# A nanobody against a tRNA methyltransferase

The surface we are looking at is a patch of helices and loops, where hydrophobic side chains lie among lysines and acidic residues. It belongs to the tRNA (guanine-N(7)-)-methyltransferase of Mesoplasma florum, and the binder covering it is a nanobody. Every structure and binding outcome here comes from computation, and none has been measured.

The target: MRLRNKPWVKEYLEKNDKYLISWDKETKINLSDLFNNKKQPVHLEIGCGKGNFITNHALKESDINFIGMEKEETVVGVALKKTLAEFEQRNKEVTNLKYFNDFAEDLSDIFAPSSIDKIYLNFSDPWPKARHSKKRLTYRTFLDIYANIIKSHGILEFKTDNDGLFAFSLEEIAENKNWELIYQTTDLYSDIEALKNNIPTEYETKFHTAGKNINKLIIKKTF

The starting nanobody: QVQLQESGGGLVQPGGSLRLSCAASGSIIDFPNVGWYRQDPGKGRELVALILFNGLAVYAGSVKGRFTISRDNAKNTVYLEMSSLKPEDTAVYYCNAVRNVTYPGDKEFWGQGTQVTVSS

Backbone model:
């Protein structure tokens, strides 16, 4: 589905550029320059969509720095507007969340080795045709890239409603020596112990209330 | 610092009802999830009800349909409404809050517990 242009977005992002990460396409981003509290862990959501998940994390976890990556400018504008409104409603300033309106096939072009503490992949595009398998964000080349940018013993969490993508992801992980599978479920909402550490996405809540199982896995970098 | 205080326990007959309260000294909005556990002497704690940040409630099979968890952010309080109580519901009930999902143990808070006894 094609995104509709929202003419207010460009001006809004320009006005609020302090919440955006600038990238020159040549040098890796210095994460310690992004946030006032430089000693906090850095978490990355790849494909943050309209920002519900990452905004809720930033609100609830003020001792963690968050980056929401989303390639679609209009979607980033909507996400930032939501973030600012939610923080303002609570009389809080946004100090621990920035958006990155860009993308690279190799995230190592953006992030230094071993610089990210945790990665979230939420409801990514399943690319259901086999000939598109290399576009799936859990495809082996992406898993190798994530392993490069994540710290030793860093965590990647993956949630999807798509059973086929989940099975594919488990196969790719099983073949990757950089990652250890430490948790998996094909029905997150039947595992009440796992839910105690879960922040739901808007998609997750919608699918669960409609009766769809939610798949989740957690992998840990082996070195 | 978050401190949790349970209240509302007591002695009740089978089929009776109780309402447990968990009051927090800190904004409960800062917690992603809040749960109720119960524990028999000499056994581990069993998670019986959980309310997620977005208001979704999840229950253990043993209490589903009889217990209801709810949250009142204005009062910094989480409730457990227990009905159709059975002798096997007898336990110490603990409130649990998870403030930060990245560092378990460091971000998990427990109350002191409240005794529920279901006996004739």
């Amino acid at each position: 589905m094609r995104l509709r242009n929202k003419p207010w977005v460009k001006e809004y992002l320009e006005k609020n550029d302090k919440y955006l990460i600038s990238w020159d396409k040549e040098t890796k981003i210095n994460l310690s320059d992004l946030f006032n509290n430089k000693k906090q862990p850095v978490h990355l959501e790849i494909g943050c969509g309209k920002g519900n998940f990452i905004t809720n994390h930033a609100l609830k976890e003020s001792d963690i720095n968050f980056i929401g990556m989303e390639k679609e400018e209009t979607v980033v504008g909507v996400a930032l507007k939501k973030t600012l409104a939610e923080f303002e409603q609570r009389n809080k300033e946004v100090t621990n969340l920035k958006y990155f309106n860009d993308f690279a096939e190799d995230l190592s072009d953006i992030f230094a080795p071993s610089s990210i503490d945790k990665i979230y992949l939420n409801f990514s595009d399943p690319w259901p045709k086999a000939r598109h398998s290399k576009k799936r964000l859990t495809y082996r080349t992406f898993l190798d890239i994530y392993a490069n940018i994540i710290k030793s013993h860093g965590i990647l969490e993956f949630k999807t409603d798509n059973d086929g993508l989940f099975a594919f992801s488990l196969e790719e992980i099983a073949e990757n020596k950089n990652w250890e599978l430490i948790y998996q479920t094909t029905d997150l909402y039947s595992d009440i112990e796992a839910l105690k550490n879960n922040i739901p996405t808007e998609y997750e809540t919608k699918f669960h209330t409609a009766g769809k199982n939610i798949n989740k896995l957690i992998i840990k970098k082996t070195f | 610092q978050v401190q949790l205080q349970e209240s509302g326990g007591g002695l009740v007959q089978p089929g009776g009802s109780l309402r447990l309260s968990c009051a927090a000294s800190g904004s409960i909005i800062d917690f992603p999830n809040v749960g109720w556990y119960r524990q028999d002497p000499g056994k581990g704690r069993e998670l019986v009800a959980l309310i997620l940040f977005n208001g979704l409630a999840v229950y253990a099979g043993s209490v589903k349909g009889r217990f209801t968890i709810s949250r009142d952010n204005a009062k910094n309080t989480v409730y457990l409404e227990m009905s159709s109580l059975k002798p096997e519901d007898t336990a110490v009930y603990y409130c649990n809050a998870v403030r930060n999902v990245t560092y378990p143990g460091d971000k998990e808070f427990w109350g002191q517990g409240t005794q529920v006894t279901v006996s004739s």

We number residues sequentially along each chain, without an antibody scheme. Each mutant is built on the current lead and compared with it, beginning with the starting design.

## The three binding loops

Our first mutant combines N33S, N100Y and T102I. In CDR1, Asn33 hydrogen-bonds to the target backbone at Leu195, Lys196 and Asn198. In CDR3, Asn100 grazes target Glu61 and Asp63, and Thr102 rests on His43 and Ile64. The result is a large predicted loss. No reliable pose emerges, so we cannot trace it to any one mutation.

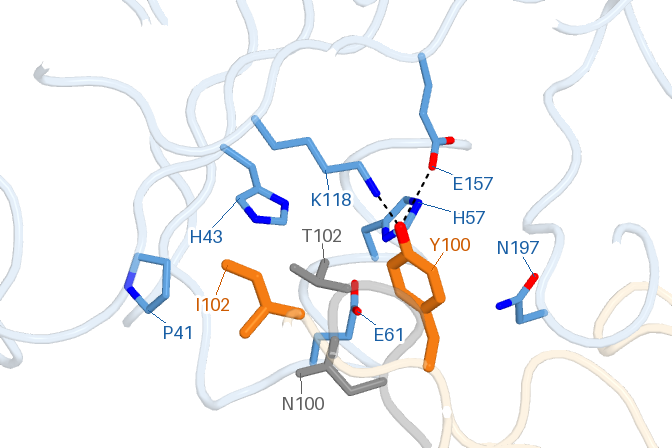
N100Y and T102I near target His43, Glu61 and Asn197, with old side chains gray, new ones orange and target residues blue. Dashes in these pictures mark polar contacts in a single prediction; the text counts only contacts that most of the models share.

Next come F53Y, N100L and Y103E. Phe53, in CDR2, lies against target Asn56 and Lys60, Asn100 is hardly engaged, and Tyr103 in CDR3 touches target Pro41. This mutant is a poorer predicted binder. Tyr53 adds hydrogen bonds to target Lys60 and Arg90, and Leu100 gains packing, but Glu103 finds no stable partner. Losing that aromatic ring may outweigh the additions.

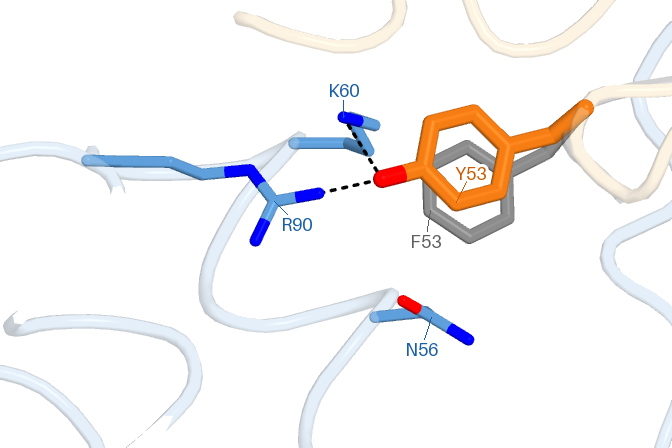
F53Y with target Asn56, Lys60 and Arg90.

Now take D30L, N54G and T102V, one in each loop. Asp30 forms a salt bridge with target Lys92, Asn54 touches target Pro200 and hydrogen-bonds to Thr205, and Thr102 sits on target His43 and Ile64. The mutant is predicted to bind far worse. All three side chains give up polar groups, but the pose is too uncertain to support an explanation.

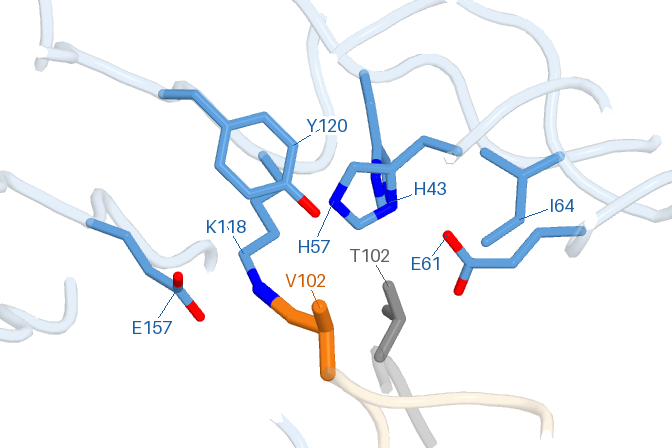
T102V among target His43, Glu61 and Ile64.

## CDR2 and its CDR1 neighbours

Consider F31L with V58N. Phe31 in CDR1 only brushes target Lys60, while Val58 in CDR2 lies on target Ile192 and Leu195. We get a predicted gain, and both mutations enter the current lead. Leu31 remains peripheral, whereas Asn58 keeps the packing and hydrogen-bonds to the backbone of target Tyr189. That bond is the likelier cause, though neither mutation is tested alone.

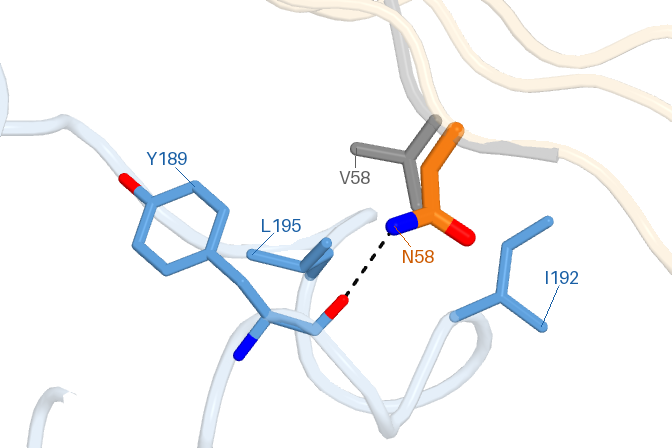
V58N beside target Tyr189, Ile192 and Leu195.

Then we have I29F, D30Q and F53E. In the current lead, Ile29 touches target Lys92, Asp30 pairs with target Arg90, and Phe53 spans target Asn56, Lys60, Ile199 and Pro200. The predicted loss is large. Phe29 keeps its contact, but Gln30 reduces a salt bridge to a hydrogen bond. Glu53 pairs with Lys60 and gives up the other packing, and binder Leu52 and Leu56 lose contacts too. A charge pair seems a poor substitute for the ring's broad surface.

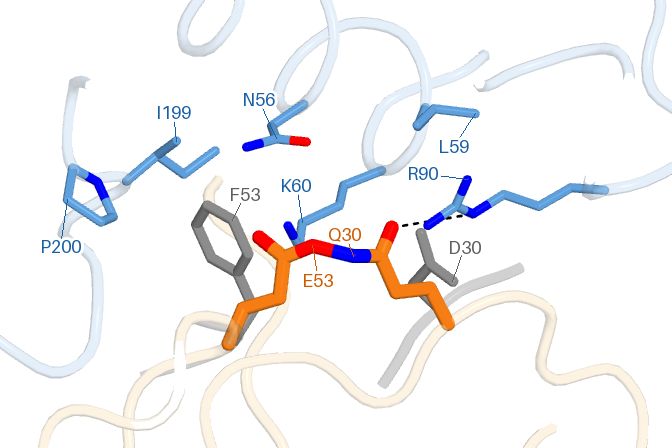
F53E and D30Q with target Lys60, Arg90, Ile199 and Pro200.

L50F comes alone, changing a CDR2 leucine that nestles against target Ile192, Leu195 and Lys196. It makes a far poorer predicted binder. Phe50 misses Lys196, binder Asn58 leaves Leu195, and binder Thr102 leaves target His43. The bulkier ring probably disturbs how the nanobody sits.

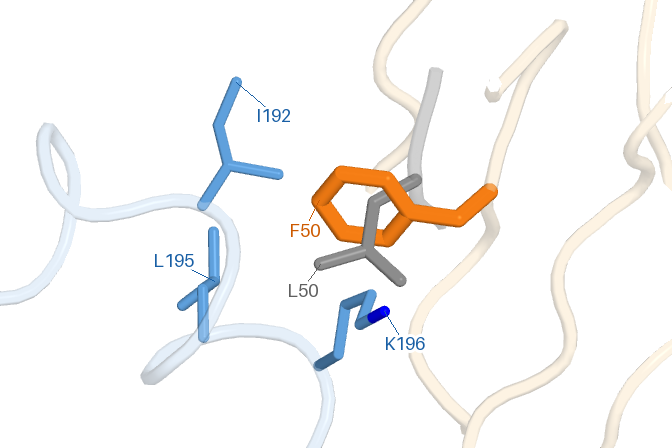
L50F against target Ile192, Leu195 and Lys196.

## Around target Lys60

R99L replaces a CDR3 arginine that forms a salt bridge with target Asp63. This mutant is predicted to bind better and becomes the current lead. Leu99 lies against target Lys60. Binder Leu31 gains a backbone hydrogen bond to that lysine and packing on target Arg90, while Val101 picks up target Ile199. Lysine has a long hydrocarbon stem, which plausibly suits a leucine neighbour better than another positive charge.

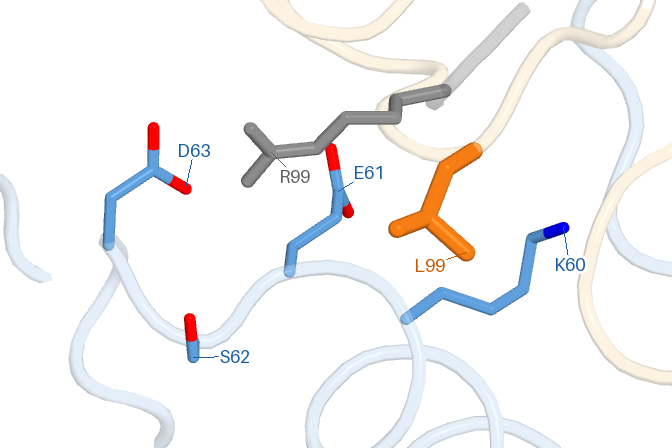
R99L near target Lys60, Glu61 and Asp63.

D30F replaces the aspartate paired with target Arg90. The outcome is a predicted loss. Phe30 settles on target Leu59 and Lys60, but Leu31 loses its new contacts and Phe53 comes off Lys60. The salt bridge may help position CDR1.

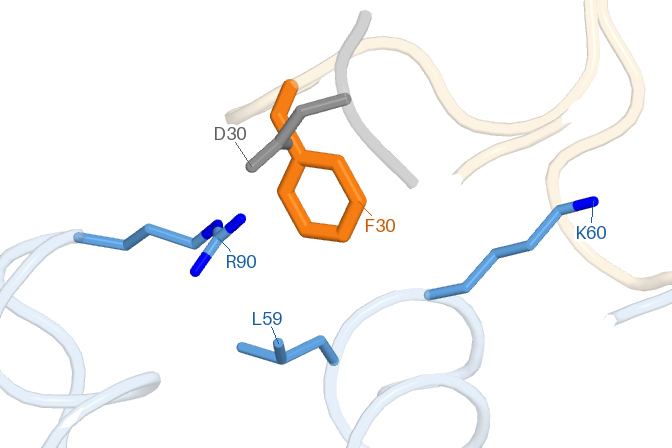
D30F with target Leu59, Lys60 and Arg90, the old binder laid onto the new pose.

## Along the target from Tyr189 to His208, and across to Glu61

Here are L56I, Y59Q and E108D together. In CDR2, Leu56 contacts target Tyr189, Thr205 and His208, and Tyr59 skims target Ile192. In CDR3, Glu108 pairs with target Lys196. The mutant is a better predicted binder, so all three are carried forward. Ile56 and Gln59 keep the same partners, and Asp108 loses the salt bridge. Elsewhere, Leu52 reaches target Leu195, Pro104 meets target Asn197, and Lys107 pairs with target Asp63. The benefit may be indirect, and we cannot assign it to one mutation.

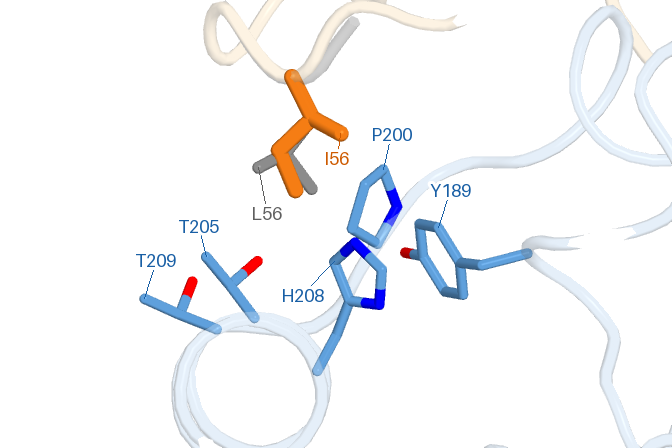
L56I beside target Tyr189, Thr205 and His208.

F53N and K107F change the ring spanning target Asn56, Lys60, Ile199 and Pro200, and the lysine paired with target Asp63. A large predicted loss follows. Both new side chains make only glancing contact, and Leu99 slips off target Lys60. Lost packing, lost charge pairing or both could be responsible.

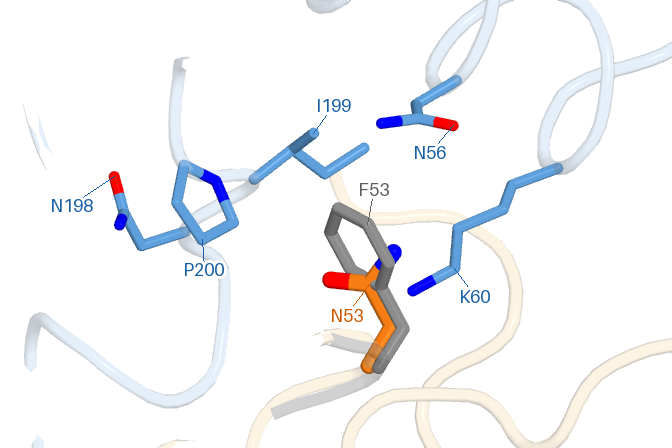
F53N with target Asn56, Lys60, Ile199 and Pro200.

What about L31D with V101T? Leu31 leans on target Arg90, while Val101 touches target Asn197 and Ile199 and makes a backbone hydrogen bond to Glu61. The pair is predicted to bind far worse. Thr101 keeps those contacts and adds a bond to Glu61, but Asp31 leaves Arg90, and Leu99 leaves target Lys60. Stripping water from the new polar groups may cost more than their contacts repay.

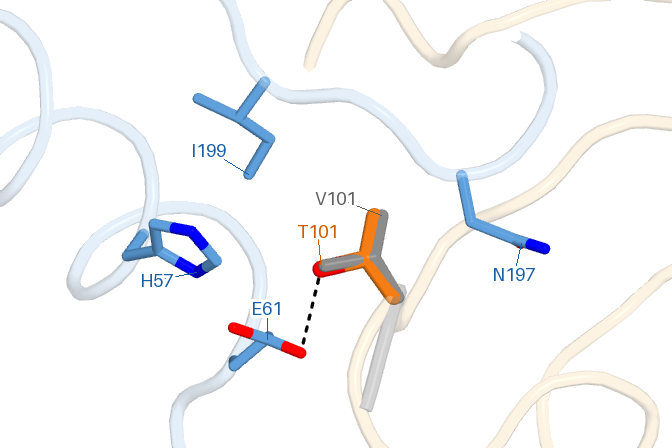
V101T among target His57, Glu61, Asn197 and Ile199.

Now we pair L52Y with K107N. Leu52 in CDR2 rests on target Leu195 and Pro200, and Lys107 has its salt bridge to target Asp63. This is a far poorer predicted binder. Tyr52 hydrogen-bonds to target Asn198 and the Leu195 backbone, but Asn33 loses its bond to Asn198, Ile56 leaves target Tyr189 and His208, and Asn107 has no lasting contact. The tyrosine may displace its neighbours, and the missing salt bridge could contribute.

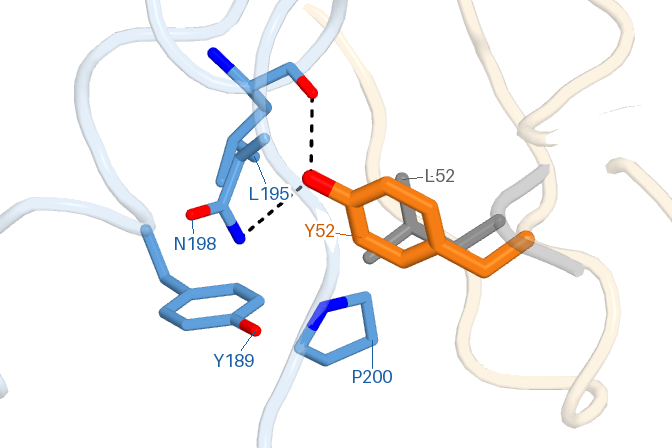
L52Y with target Tyr189, Leu195, Asn198 and Pro200.

## The target backbone at Lys196 and Asn198

N33W changes the CDR1 asparagine that now hydrogen-bonds to the backbone of target Lys196 and Asn198. It is predicted to bind worse. Trp33 bonds to Lys196 and packs against it, but misses Asn198, while binder Leu52 and Leu99 lose packing. The large indole apparently does only part of the small amide's job.

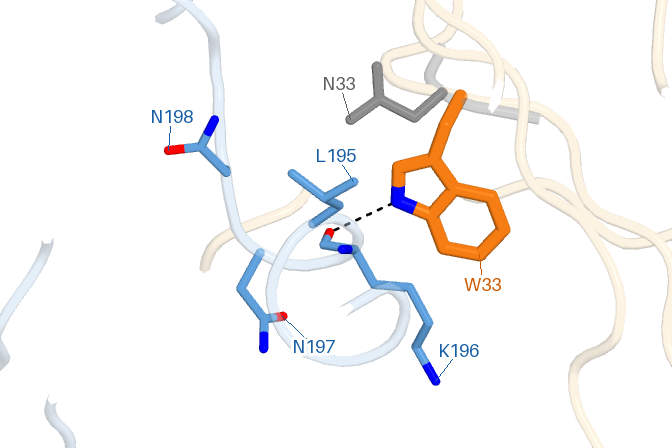
N33W beside target Leu195, Lys196, Asn197 and Asn198.

N33D keeps the shape of that backbone-binding asparagine and gives it a charge. Here the predicted loss is large. Asp33 abandons the backbone for a salt bridge with target Lys60. The likely reason is that asparagine can donate hydrogen bonds to backbone carbonyls, which a charged aspartate side chain cannot do.

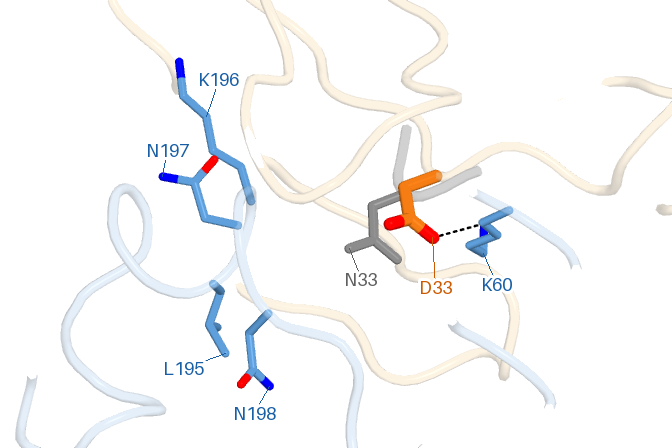
N33D with target Lys60, Lys196 and Asn198.

## CDR3 and the target's Glu61

V101Y and Y103W enlarge two CDR3 residues. Val101 contacts target Glu61, Asn197 and Ile199, and Tyr103 now lies on target Ile64. Predicted binding is essentially unchanged, and the current lead stays. Tyr101 adds packing on target Lys60, and Trp103 moves to target Tyr183, Ala194 and Ile218. Binder Leu99 and Asn100 give up their earlier contacts, so gains and losses may cancel.

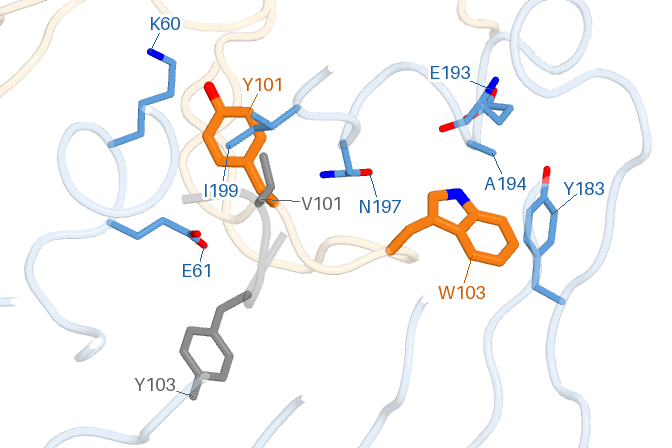
V101Y and Y103W with target Lys60, Glu61, Tyr183, Ala194 and Asn197.

Next are D30E, L99G and T102L. Asp30 pairs with target Arg90, Leu99 touches target Lys60, and Thr102 sits on target His43 and Ile64 while hydrogen-bonding to Glu61. The mutant is predicted to bind far worse. Glu30 pairs with both Lys60 and Arg90, but Gly99 and Leu102 hold no steady contact, and binder Pro104 and Lys107 lose their partners. This suggests that much of CDR3 loosens.

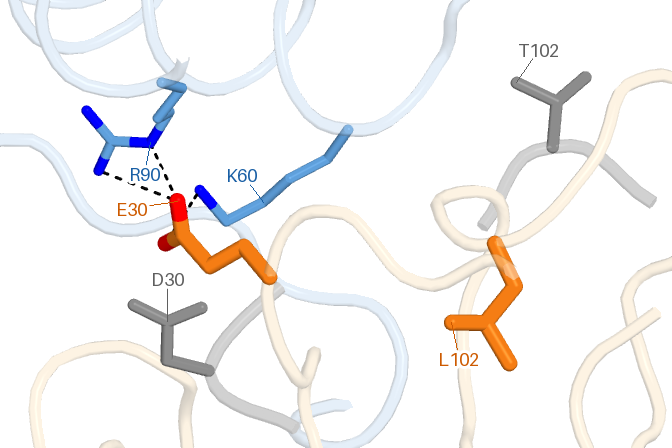
T102L and D30E with target Lys60 and Arg90, the old binder laid onto the new pose.

## Around target Leu195 and Lys196

N33H with L50F changes the asparagine bonded to the backbone of target Lys196 and Asn198, and the leucine on target Ile192, Leu195 and Lys196. We see a large predicted loss. His33 keeps only the bond to Asn198. Phe50 retains the leucine's partners, but binder Asn58 again leaves Leu195. Since L50F alone is costly, we cannot tell how much the histidine adds.

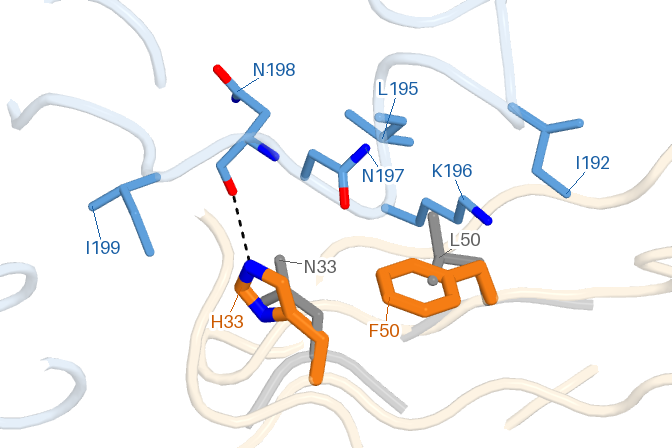
N33H and L50F with target Ile192, Leu195, Lys196 and Asn198.

## The whole interface

The best design overall carries F31L, L56I, V58N, Y59Q, R99L and E108D. It is a far better predicted binder than the start, with a confidently modelled interface.

Its sequence: QVQLQESGGGLVQPGGSLRLSCAASGSIIDLPNVGWYRQDPGKGRELVALILFNGIANQAGSVKGRFTISRDNAKNTVYLEMSSLKPEDTAVYYCNAVLNVTYPGDKDFWGQGTQVTVSS

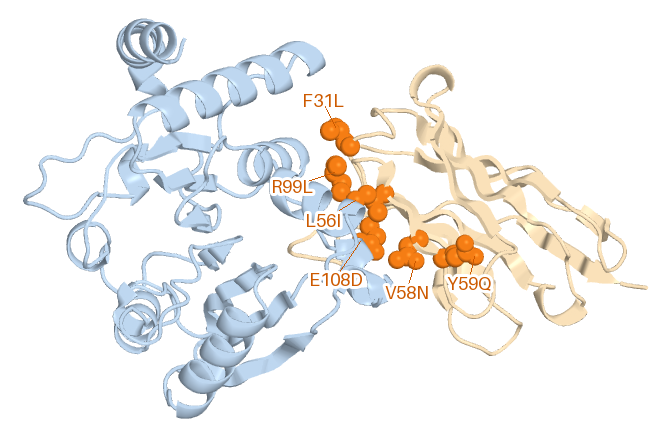
The final complex, with the target pale blue, the binder pale orange and side chains that differ from the start as orange spheres.

So what does this target want? Along its stretch from Tyr189 to His208, the predictions favor aliphatic side chains on the binder: Leu50, Leu52 and Ile56. They also favor amides that reach the target backbone, at Asn33 and probably Asn58. Framework Tyr37 and Leu47 contact this region too, but remain untested.

Around target Lys60 and Arg90, the favored binder offers hydrophobic Leu31, Phe53 and Leu99, with acidic Asp30. Its CDR3 meets target Glu61 and Asp63 with polar Asn100 and Thr102 and basic Lys107, while positions 101 and 103 tolerate larger rings. Several of these preferences rest on combined mutations and are less certain.

The predictions argue against phenylalanine at binder positions 30 and 50, against replacing Asn33, and, more tentatively, against trading the ring at 53 for a smaller polar or acidic group. They tend to favor a new contact when the neighbouring packing and backbone hydrogen bonds survive alongside it.